# Side-chain swaps in a nanobody against a bacterial tetraphosphatase

The target is a bacterial symmetrical bis(5'-nucleosyl)-tetraphosphatase, and the binder is a 123-residue nanobody.

Target sequence: MATYVIGDVHGCVRTLEALVASFGHDPTIDRLWFTGDLVNRGPGSLEVLRWVRGLGERATAVLGNHDLHLLSVSLGVRAARRKDTFQPILAAPDRDELLDWLRQRPVMVRDDDWLLVHAGLRPDWSVARAEQLARDAERALRDAPIQILRQMYREGESPAPVARALRILVSIRTCDSRGVPDFSYTGPPGDAPGRLRPWYEFRSADDVRIVFGHWAALGLHLDRVIGLDTGCAWGGKLTAMRLDDEQIFQVPRIDA

Starting nanobody: EVQLVESGGGVVQPGGSLRLSCAASGFTFSDDNAYWYRQAAGIERELIAAIFIRDKAFYVDSVKGRFTISRDNSENTMYLQMNSLRAEDTGLYYCARNLQVKVGRHKISIEIWGQGTLVTVSS

The two are predicted to dock like this:
């Protein structure tokens, strides 16, 4: 039995199937973790949701910003965008089951020394504080999804701390030296404007190994923190890491 | 030195067949991932077929049903059988395979490439 963490799939179902074949995935004994952003951009968002849900307890996915966007569109909080590719989910006969399953996914997962989150942590958060904020966001998504999503997507700074935290957990890339996040820059770390630097550069060493996705322009990052979004949505690769020995597996995008 | 050498390219009429070979030397072919790519003039290399652990094969849509990837580990060789060839299949065909290397505490795969073999499907 091994655990594999898989970077942002973005509806690339054929590439996902190739990746798990490349490491000999046994769905009866292995566990899969996903960094989130299961949907959008790629052509198979519906198929990815069905595939991951179909693994039951053998798969865990944290919520990414594109997953939350899908939920927001389904609840009338946001309008669909022209670039969205998840419309088949909204038309599917099993849409309510899939969307309910997705809404109940965690924001953060901890297993022993490993911590999985879609984007990252505010530099000044202890791991314990970040975990508590993630639990609060999960409760809000279960109990009052329209409210937390409206607060998170509000122009300007939301007055609700849990909504501010959720946005950081699913969208952070860079921040300033005081830990104030910037949500507009999406390019490589080296080209970030002004004094913006990766969120992880301002953190003290943690007792856990943080694994994340979200930041395709960062790419594969194998340092104190582990970044696994290698740009599958943009014609790059889909990446997995086996937690047991930290072996990296990659396949190029196969989906059209 | 690890080397991959493609062979079996040539000129063929539309509808014809070719079998490409990729021989490895310097190291033993493993059950690790191996690939065929093709490059048409003026276009970046594109993946066309892959063979993974337990000989599980994957193909892009443009070749699915016409091309078959296989390997013979006793001969340290990978193959691409190409049937029902079309003019748009013309290009340089490269084999690639993964080599595992350590980077710190991680094992990553780097791709090793051959020099390519030219396939021309004449009109």
């Amino acid at each position: 039995m091994a655990t594999y963490v898989i970077g942002d799939v973005h509806g690339c179902v054929r590439t996902l199937e190739a990746l798990v074949a490349s490491f000999g995935h046994d769905p009866t004994i292995d566990r899969l973790w996903f960094t989130g952003d299961l949907v959008n951009r790629g052509p198979g968002s519906l198929e990815v949701l069905r595939w991951v849900r179909g693994l039951g307890e053998r798969a865990t996915a944290v919520l990414g910003n594109h997953d939350l966007h899908l939920l927001s569109v389904s609840l009338g909080v946001r309008a669909a965008r022209r670039k969205d590719t998840f419309q088949p989910i909204l038309a599917a006969p099993d849409r309510d089951e899939l969307l309910d399953w997705l809404r109940q996914r965690p924001v953060m997962v901890r297993d022993d020394d490993w911590l999985l989150v879609h984007a990252g942590l505010r530099p000044d958060w202890s791991v314990a504080r970040a975990e508590q904020l993630a639990r609060d966001a999960e409760r809000a998504l279960r109990d009052a999804p329209i409210q937390i999503l409206r607060q998170m997507y509000r122009e300007g700074e939301s007055p609700a701390p849990v909504a501010r935290a959720l946005r950081i957990l699913v969208s952070i890339r860079t921040c300033d030296s005081r830990g104030v996040p910037d949500f507009s820059y999406t390019g490589p770390p080296g080209d970030a404007p002004g004094r913006l630097r990766p969120w992880y550069e301002f953190r003290s060493a943690d007792d856990v190994r943080i694994v994340f996705g979200h930041w395709a322009a960062l790419g594969l990052h194998l340092d104190r923190v582990i970044g696994l979004d290698t740009g599958c949505a943009w014609g790059g690769k889909l990446t997995a890491m086996r937690l047991d020995d930290e072996q990296i597996f990659q396949v190029p995008r196969i989906d059209a | 030195e690890v080397q991959l050498v493609e062979s079996g390219g040539g000129v063929v009429q539309p509808g014809g067949s070719l079998r490409l070979s990729c021989a490895a030397s310097g190291f033993t072919f493993s059950d690790d991932n191996a690939y065929w790519y093709r490059q048409a003039a003026g276009i970046e290399r594109e993946l066309i077929a892959a063979i993974f652990i337990r000989d599980k094969a994957f193909y892009v849509d443009s070749v699915k049903g016409r091309f078959t990837i296989s390997r013979d580990n006793s001969e340290n060789t990978m193959y691409l059988q190409m049937n029902s060839l079309r003019a748009e299949d013309t290009g340089l065909y490269y084999c690639a395979r993964n080599l595992q290397v350590k980077v710190g505490r991680h094992k990553i795969s780097i791709e090793i490439w051959g020099q390519g073999t030219l396939v021309t499907v004449s009109s």

The site spans a target helix running through R14 to S22, which faces the nanobody's CDR2, and a strand from E246 to P252, which CDR3 lies alongside. Numbering is sequential along each chain and follows no antibody scheme. All structures and binding outcomes here are computed, with nothing measured.

Every swap is in the nanobody, and each mutant is compared with the baseline, the best design so far.

## H106F

In CDR3, H106 rests against target L222 and E246 and hydrogen-bonds to the latter. The H106F mutant looks like a better predicted binder than the baseline and replaces it. Phenylalanine gives up that hydrogen bonding but adds target I226 and M241, suggesting a hydrophobic pocket suited to a large ring. Nearby, binder R105 and K107 gain hydrogen bonds to the backbones of target D223 and E246, respectively.

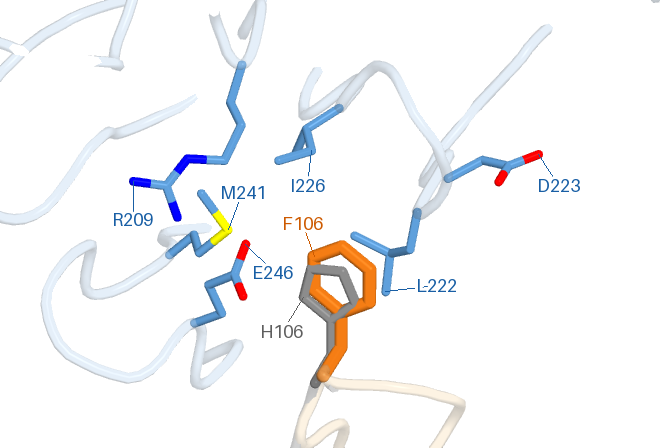
H106F, with the old side chain gray, the new one orange, and target residues including L222, I226 and M241 blue. Each close-up shows one of several predicted models, with close polar atoms joined by dashes; the discussion ignores those that don't recur across predictions.

## K107R

K107 forms a salt bridge with target D245, touches Q247, and pairs its backbone with E246 and I248. The mutant is annotated as preserving predicted affinity, so lysine stays. Arginine keeps only the Q247 and I248 contacts, suggesting that the salt bridge contributes little.

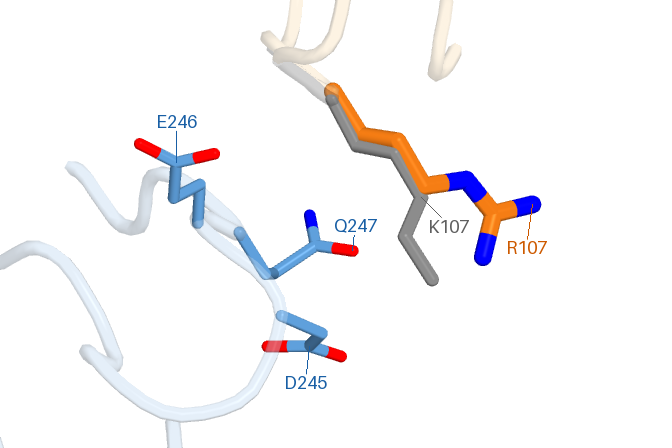
K107R beside target D245, E246 and Q247.

## R105P

R105 makes a salt bridge with target E246 and a hydrogen bond to the D223 backbone. According to the structural model, R105P leaves binding unaffected, and the baseline stands. Proline only grazes target D245 and E246, so arginine's polar contacts appear dispensable.

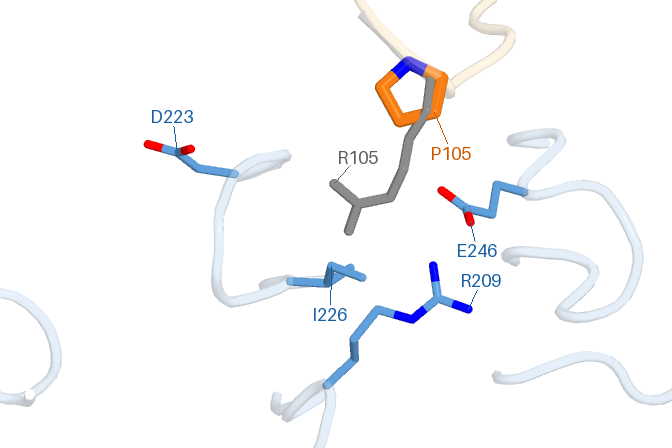
R105P near target R209, D223 and E246.

## F106V

F106 sits among target L222, I226, M241 and E246. The sequence containing F106V is predicted to bind far more loosely and is dropped. Valine loses I226 and M241, and binder R105 loses its bond to target D223. Hydrophobicity alone seems insufficient without the size to fill the pocket.

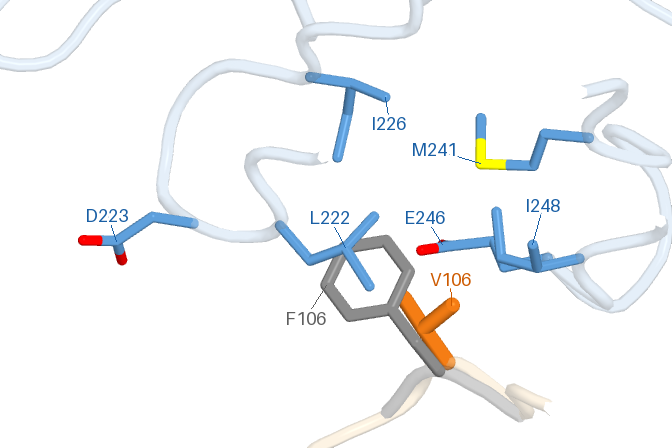
F106V among target L222, I226, M241 and E246.

## N98L and F106R

In CDR3, N98 brushes target Q250, while F106 occupies the pocket. This mutant looks like a far worse predicted binder and is discarded. It cannot be placed reliably on the target, so its contacts are unknown. Burying a charge at 106 is plausibly costly, but neither swap is tested alone.

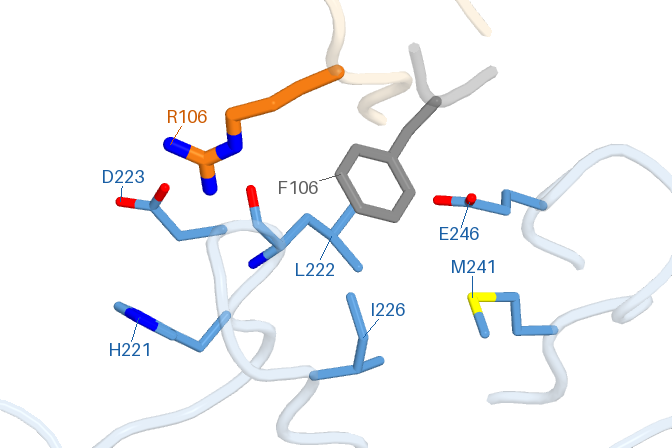
F106R with target L222, I226, M241 and E246.

## Y35V and F58D

Y35 in CDR1 touches target P252 and hydrogen-bonds to the Q250 backbone, while F58 in CDR2 covers target E17, A18 and A21. The pair is annotated as sharply lowering predicted affinity and is rejected. No dependable binding arrangement emerges. Losing either ring could hurt, as could placing aspartate near the acidic target E17.

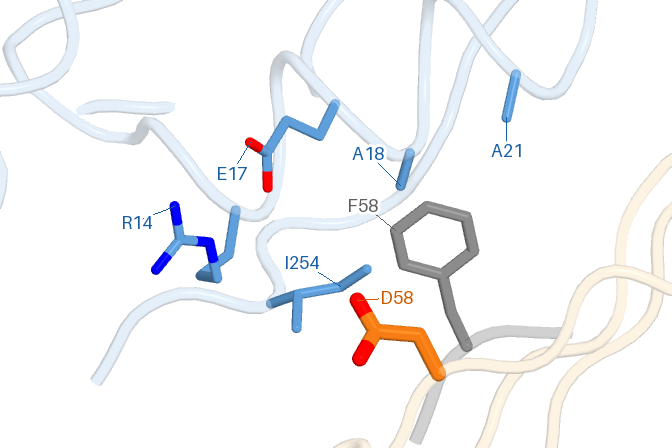
F58D with target R14, E17, A18 and A21.

## N33H and F52W

N33 in CDR1 skims target S22 and Q250, and F52 in CDR2 lies against target A18, A21, S22 and V251. According to the structural model, these swaps greatly decrease binding, so neither is kept. Histidine hydrogen-bonds to the S22 backbone and tryptophan retains the same partners, but binder F58 loses target A21. Added bulk at either position may crowd the helix.

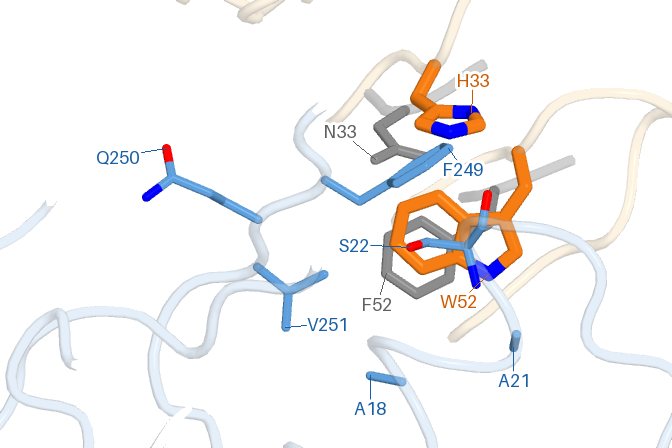
F52W and N33H near target A21, S22, Q250 and V251.

## Q100R and S109P

Both CDR3 residues make only glancing contact with the target strand, Q100 at Q247 and I248, and S109 at I248 and Q250. The sequence containing both swaps is predicted to bind far more tightly and becomes the baseline.

Arginine lies along target Q247 and F249 and hydrogen-bonds to the I248 backbone, while proline presses against I248 and Q250. Binder N33 also gains a hydrogen bond to the target Q250 backbone. Arginine's reach and proline's rigidity may help seat the loop, though their contributions cannot be separated.

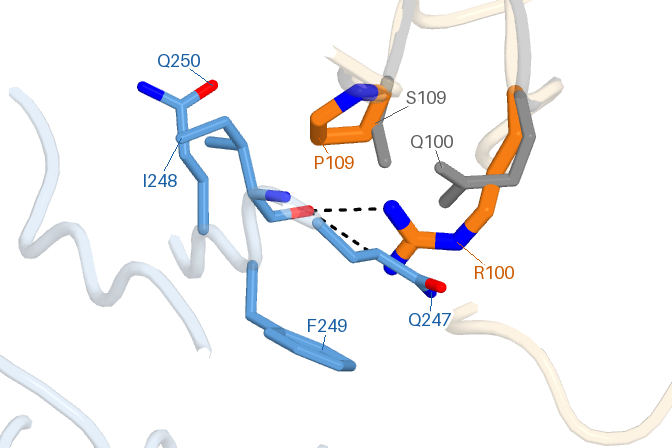
Q100R and S109P along target Q247, I248, F249 and Q250.

## F52M

F52 contacts target A18, A21, S22 and V251. The F52M mutant looks like a better predicted binder and is carried forward. Methionine touches the same residues, so the contacts do not explain the gain. Its flexible chain may fit these small side chains more comfortably than a rigid ring.

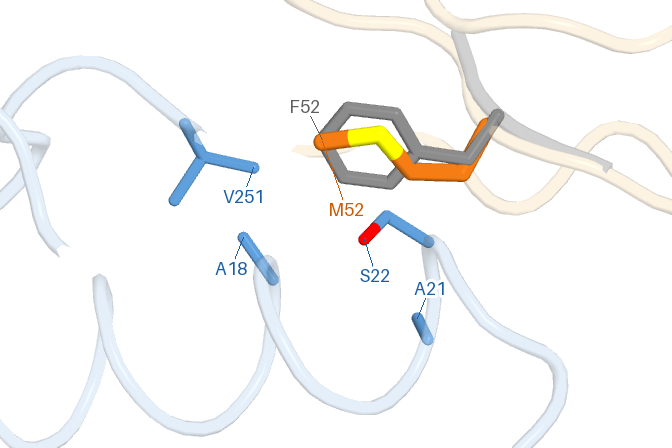
F52M against target A18, A21, S22 and V251.

## N33L

N33 now hydrogen-bonds to the target Q250 backbone. N33L is annotated as lowering predicted affinity, so asparagine stays. Leucine leans on target S22 instead, and binder M52 loses target V251. The likely cost is that leucine, though similar in size, has no side-chain group to make the bond.

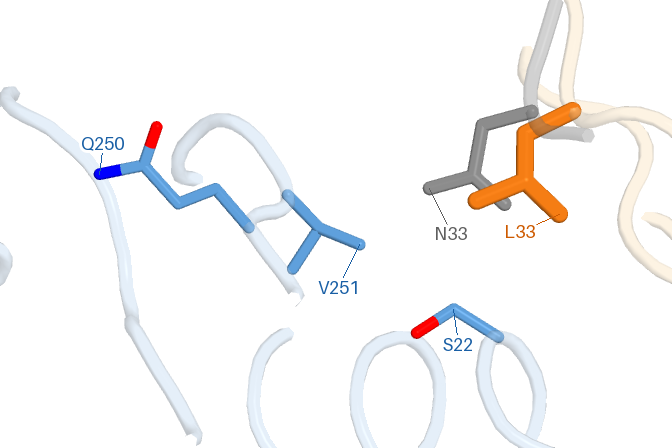
N33L near target S22, Q250 and V251.

## I53R

I53 in CDR2 touches target G24, just past the helix. According to the structural model, I53R leaves binding about the same, and it is not adopted. Arginine meets target S22 and F23 and hydrogen-bonds to the F23 backbone, while binder R100 gains a bond to target Q247. These bonds may merely replace ones made with water.

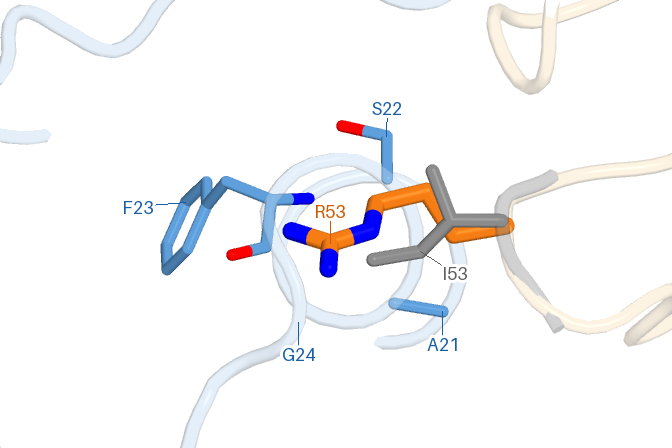
I53R beside target S22, F23 and G24.

## I108V

I108 in CDR3 rests on target I248. The sequence containing I108V is expected to bind about as tightly, leaving the baseline in place. The shorter valine only brushes target L220, L222 and I248, so close packing here seems to matter little.

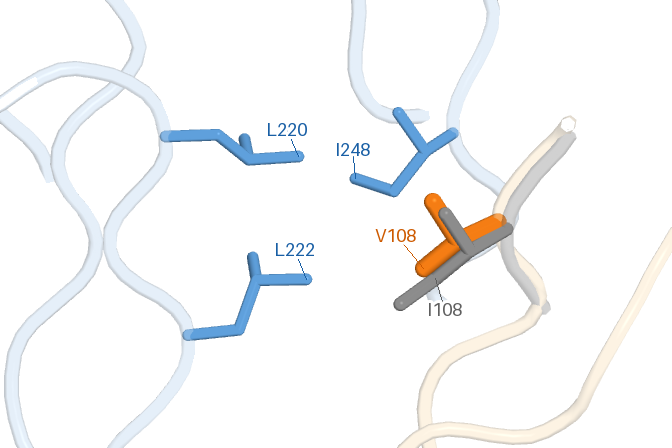
I108V near target L220, L222 and I248.

## K107R on the updated baseline

K107 still touches target Q247 and pairs with the E246 and I248 backbones. The mutant looks like neither a better nor a worse predicted binder and is set aside. Arginine keeps only the I248 backbone bond, and binder R105 loses its bond to target D223. Backbone pairing with I248, available to either residue, may be what counts.

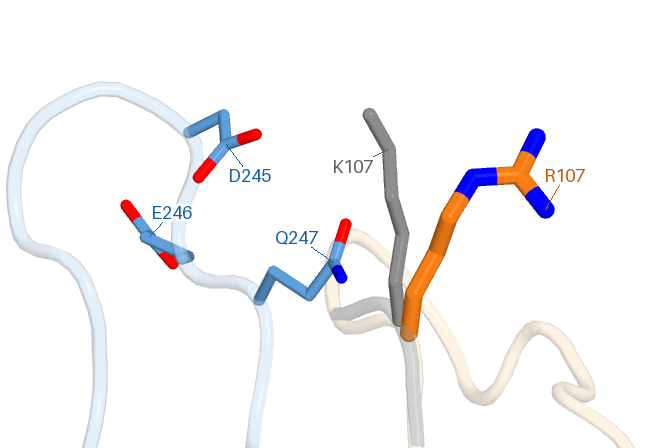
K107R alongside target D245, E246 and Q247.

## S30G and I53R

S30 in CDR1 has no lasting target contact, and I53 touches target G24. The pair is annotated as preserving predicted affinity and is not retained. Glycine likewise finds no partner, while arginine spreads across target S22, F23 and G24. Broader contact here again appears to add little.

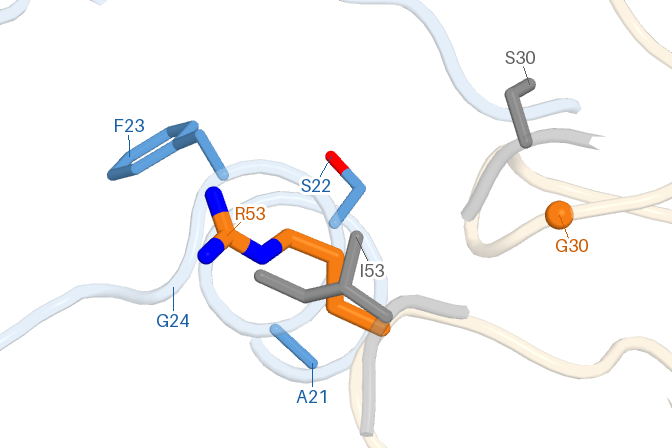
I53R and S30G with target S22, F23 and G24.

## K102R

K102 in CDR3 has no consistent partner on the target. According to the structural model, K102R leaves binding unaffected, so lysine remains. Arginine is equally unengaged, which probably explains the result, although binder R105 loses its bond to target D223.

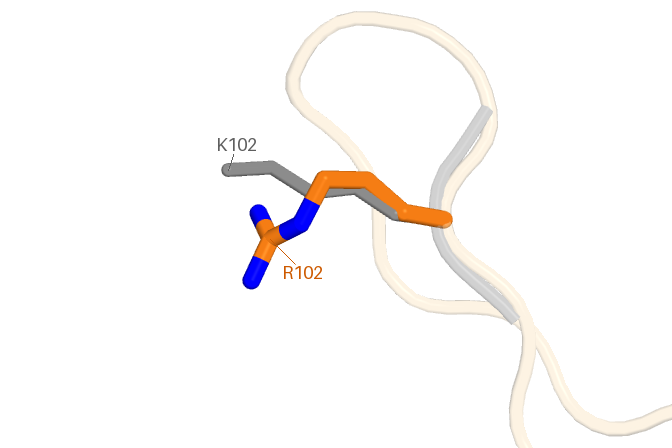
K102R, with no target residue close enough to draw.

## F106Y

F106 nestles among target L222, I226, M241 and E246. The sequence containing F106Y is predicted to bind with similar tightness, and phenylalanine stays. Tyrosine gains a hydrogen bond to target R209 but loses I226, and binder R105 lets go of target D223. The shared six-membered ring probably preserves the important packing.

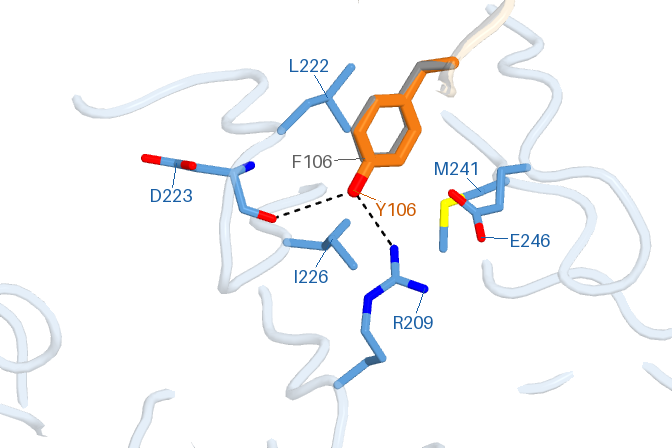
F106Y among target R209, L222, I226 and M241.

## N33Y and K56M

N33 bonds to the target Q250 backbone, and K56 in CDR2 touches target A21. This mutant looks like a far worse predicted binder and is dropped. Tyrosine trades the bond for contact with target S22, while methionine keeps A21. The N33L result makes position 33 the likelier cause, but K56M may contribute.

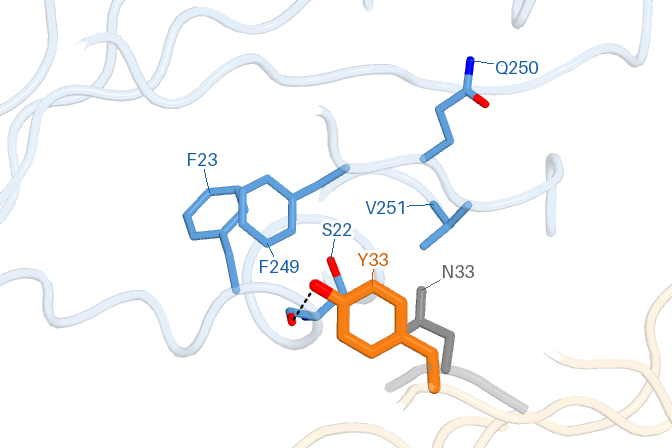
N33Y near target S22, F249 and Q250.

## The final design and what the predictions favor

The best design carries F52M, Q100R, H106F and S109P. It is predicted to bind far better than the starting nanobody, with a confidently modelled interface.

Final nanobody: EVQLVESGGGVVQPGGSLRLSCAASGFTFSDDNAYWYRQAAGIERELIAAIMIRDKAFYVDSVKGRFTISRDNSENTMYLQMNSLRAEDTGLYYCARNLRVKVGRFKIPIEIWGQGTLVTVSS

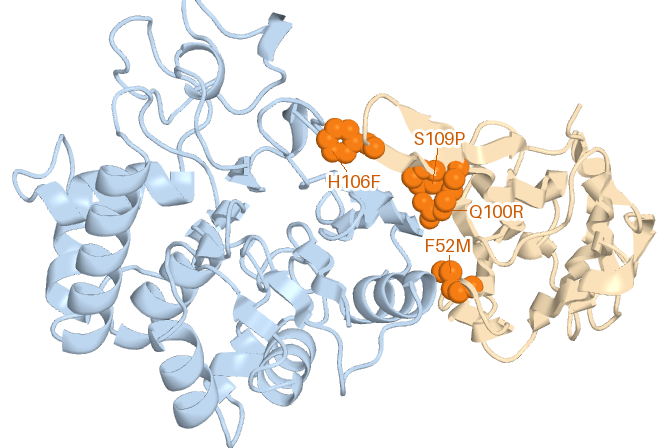
The final complex, with the target pale blue, the binder pale orange, and side chains changed from the start as orange spheres.

The predictions favor a large aromatic ring, phenylalanine or tyrosine, at binder position 106, against target L222 and M241. Along the target strand from Q247 to Q250, they favor binder R100 and P109 as a pair, backbone pairing from position 107, and a small hydrogen-bonding asparagine at 33. Against the target helix, methionine is preferred to phenylalanine at binder position 52. Binder Y35 and F58 supply aromatic packing and D61 forms a salt bridge with target R14, though none is tested alone.

The predictions argue against valine at 106 and leucine at 33. Paired swaps also cast doubt on charge at 106, bulkier rings at 33 or 52, and removing the rings at 35 and 58. The swaps tried at binder positions 30, 53, 102, 105, 107 and 108 leave predicted binding about the same, even where polar contacts come or go.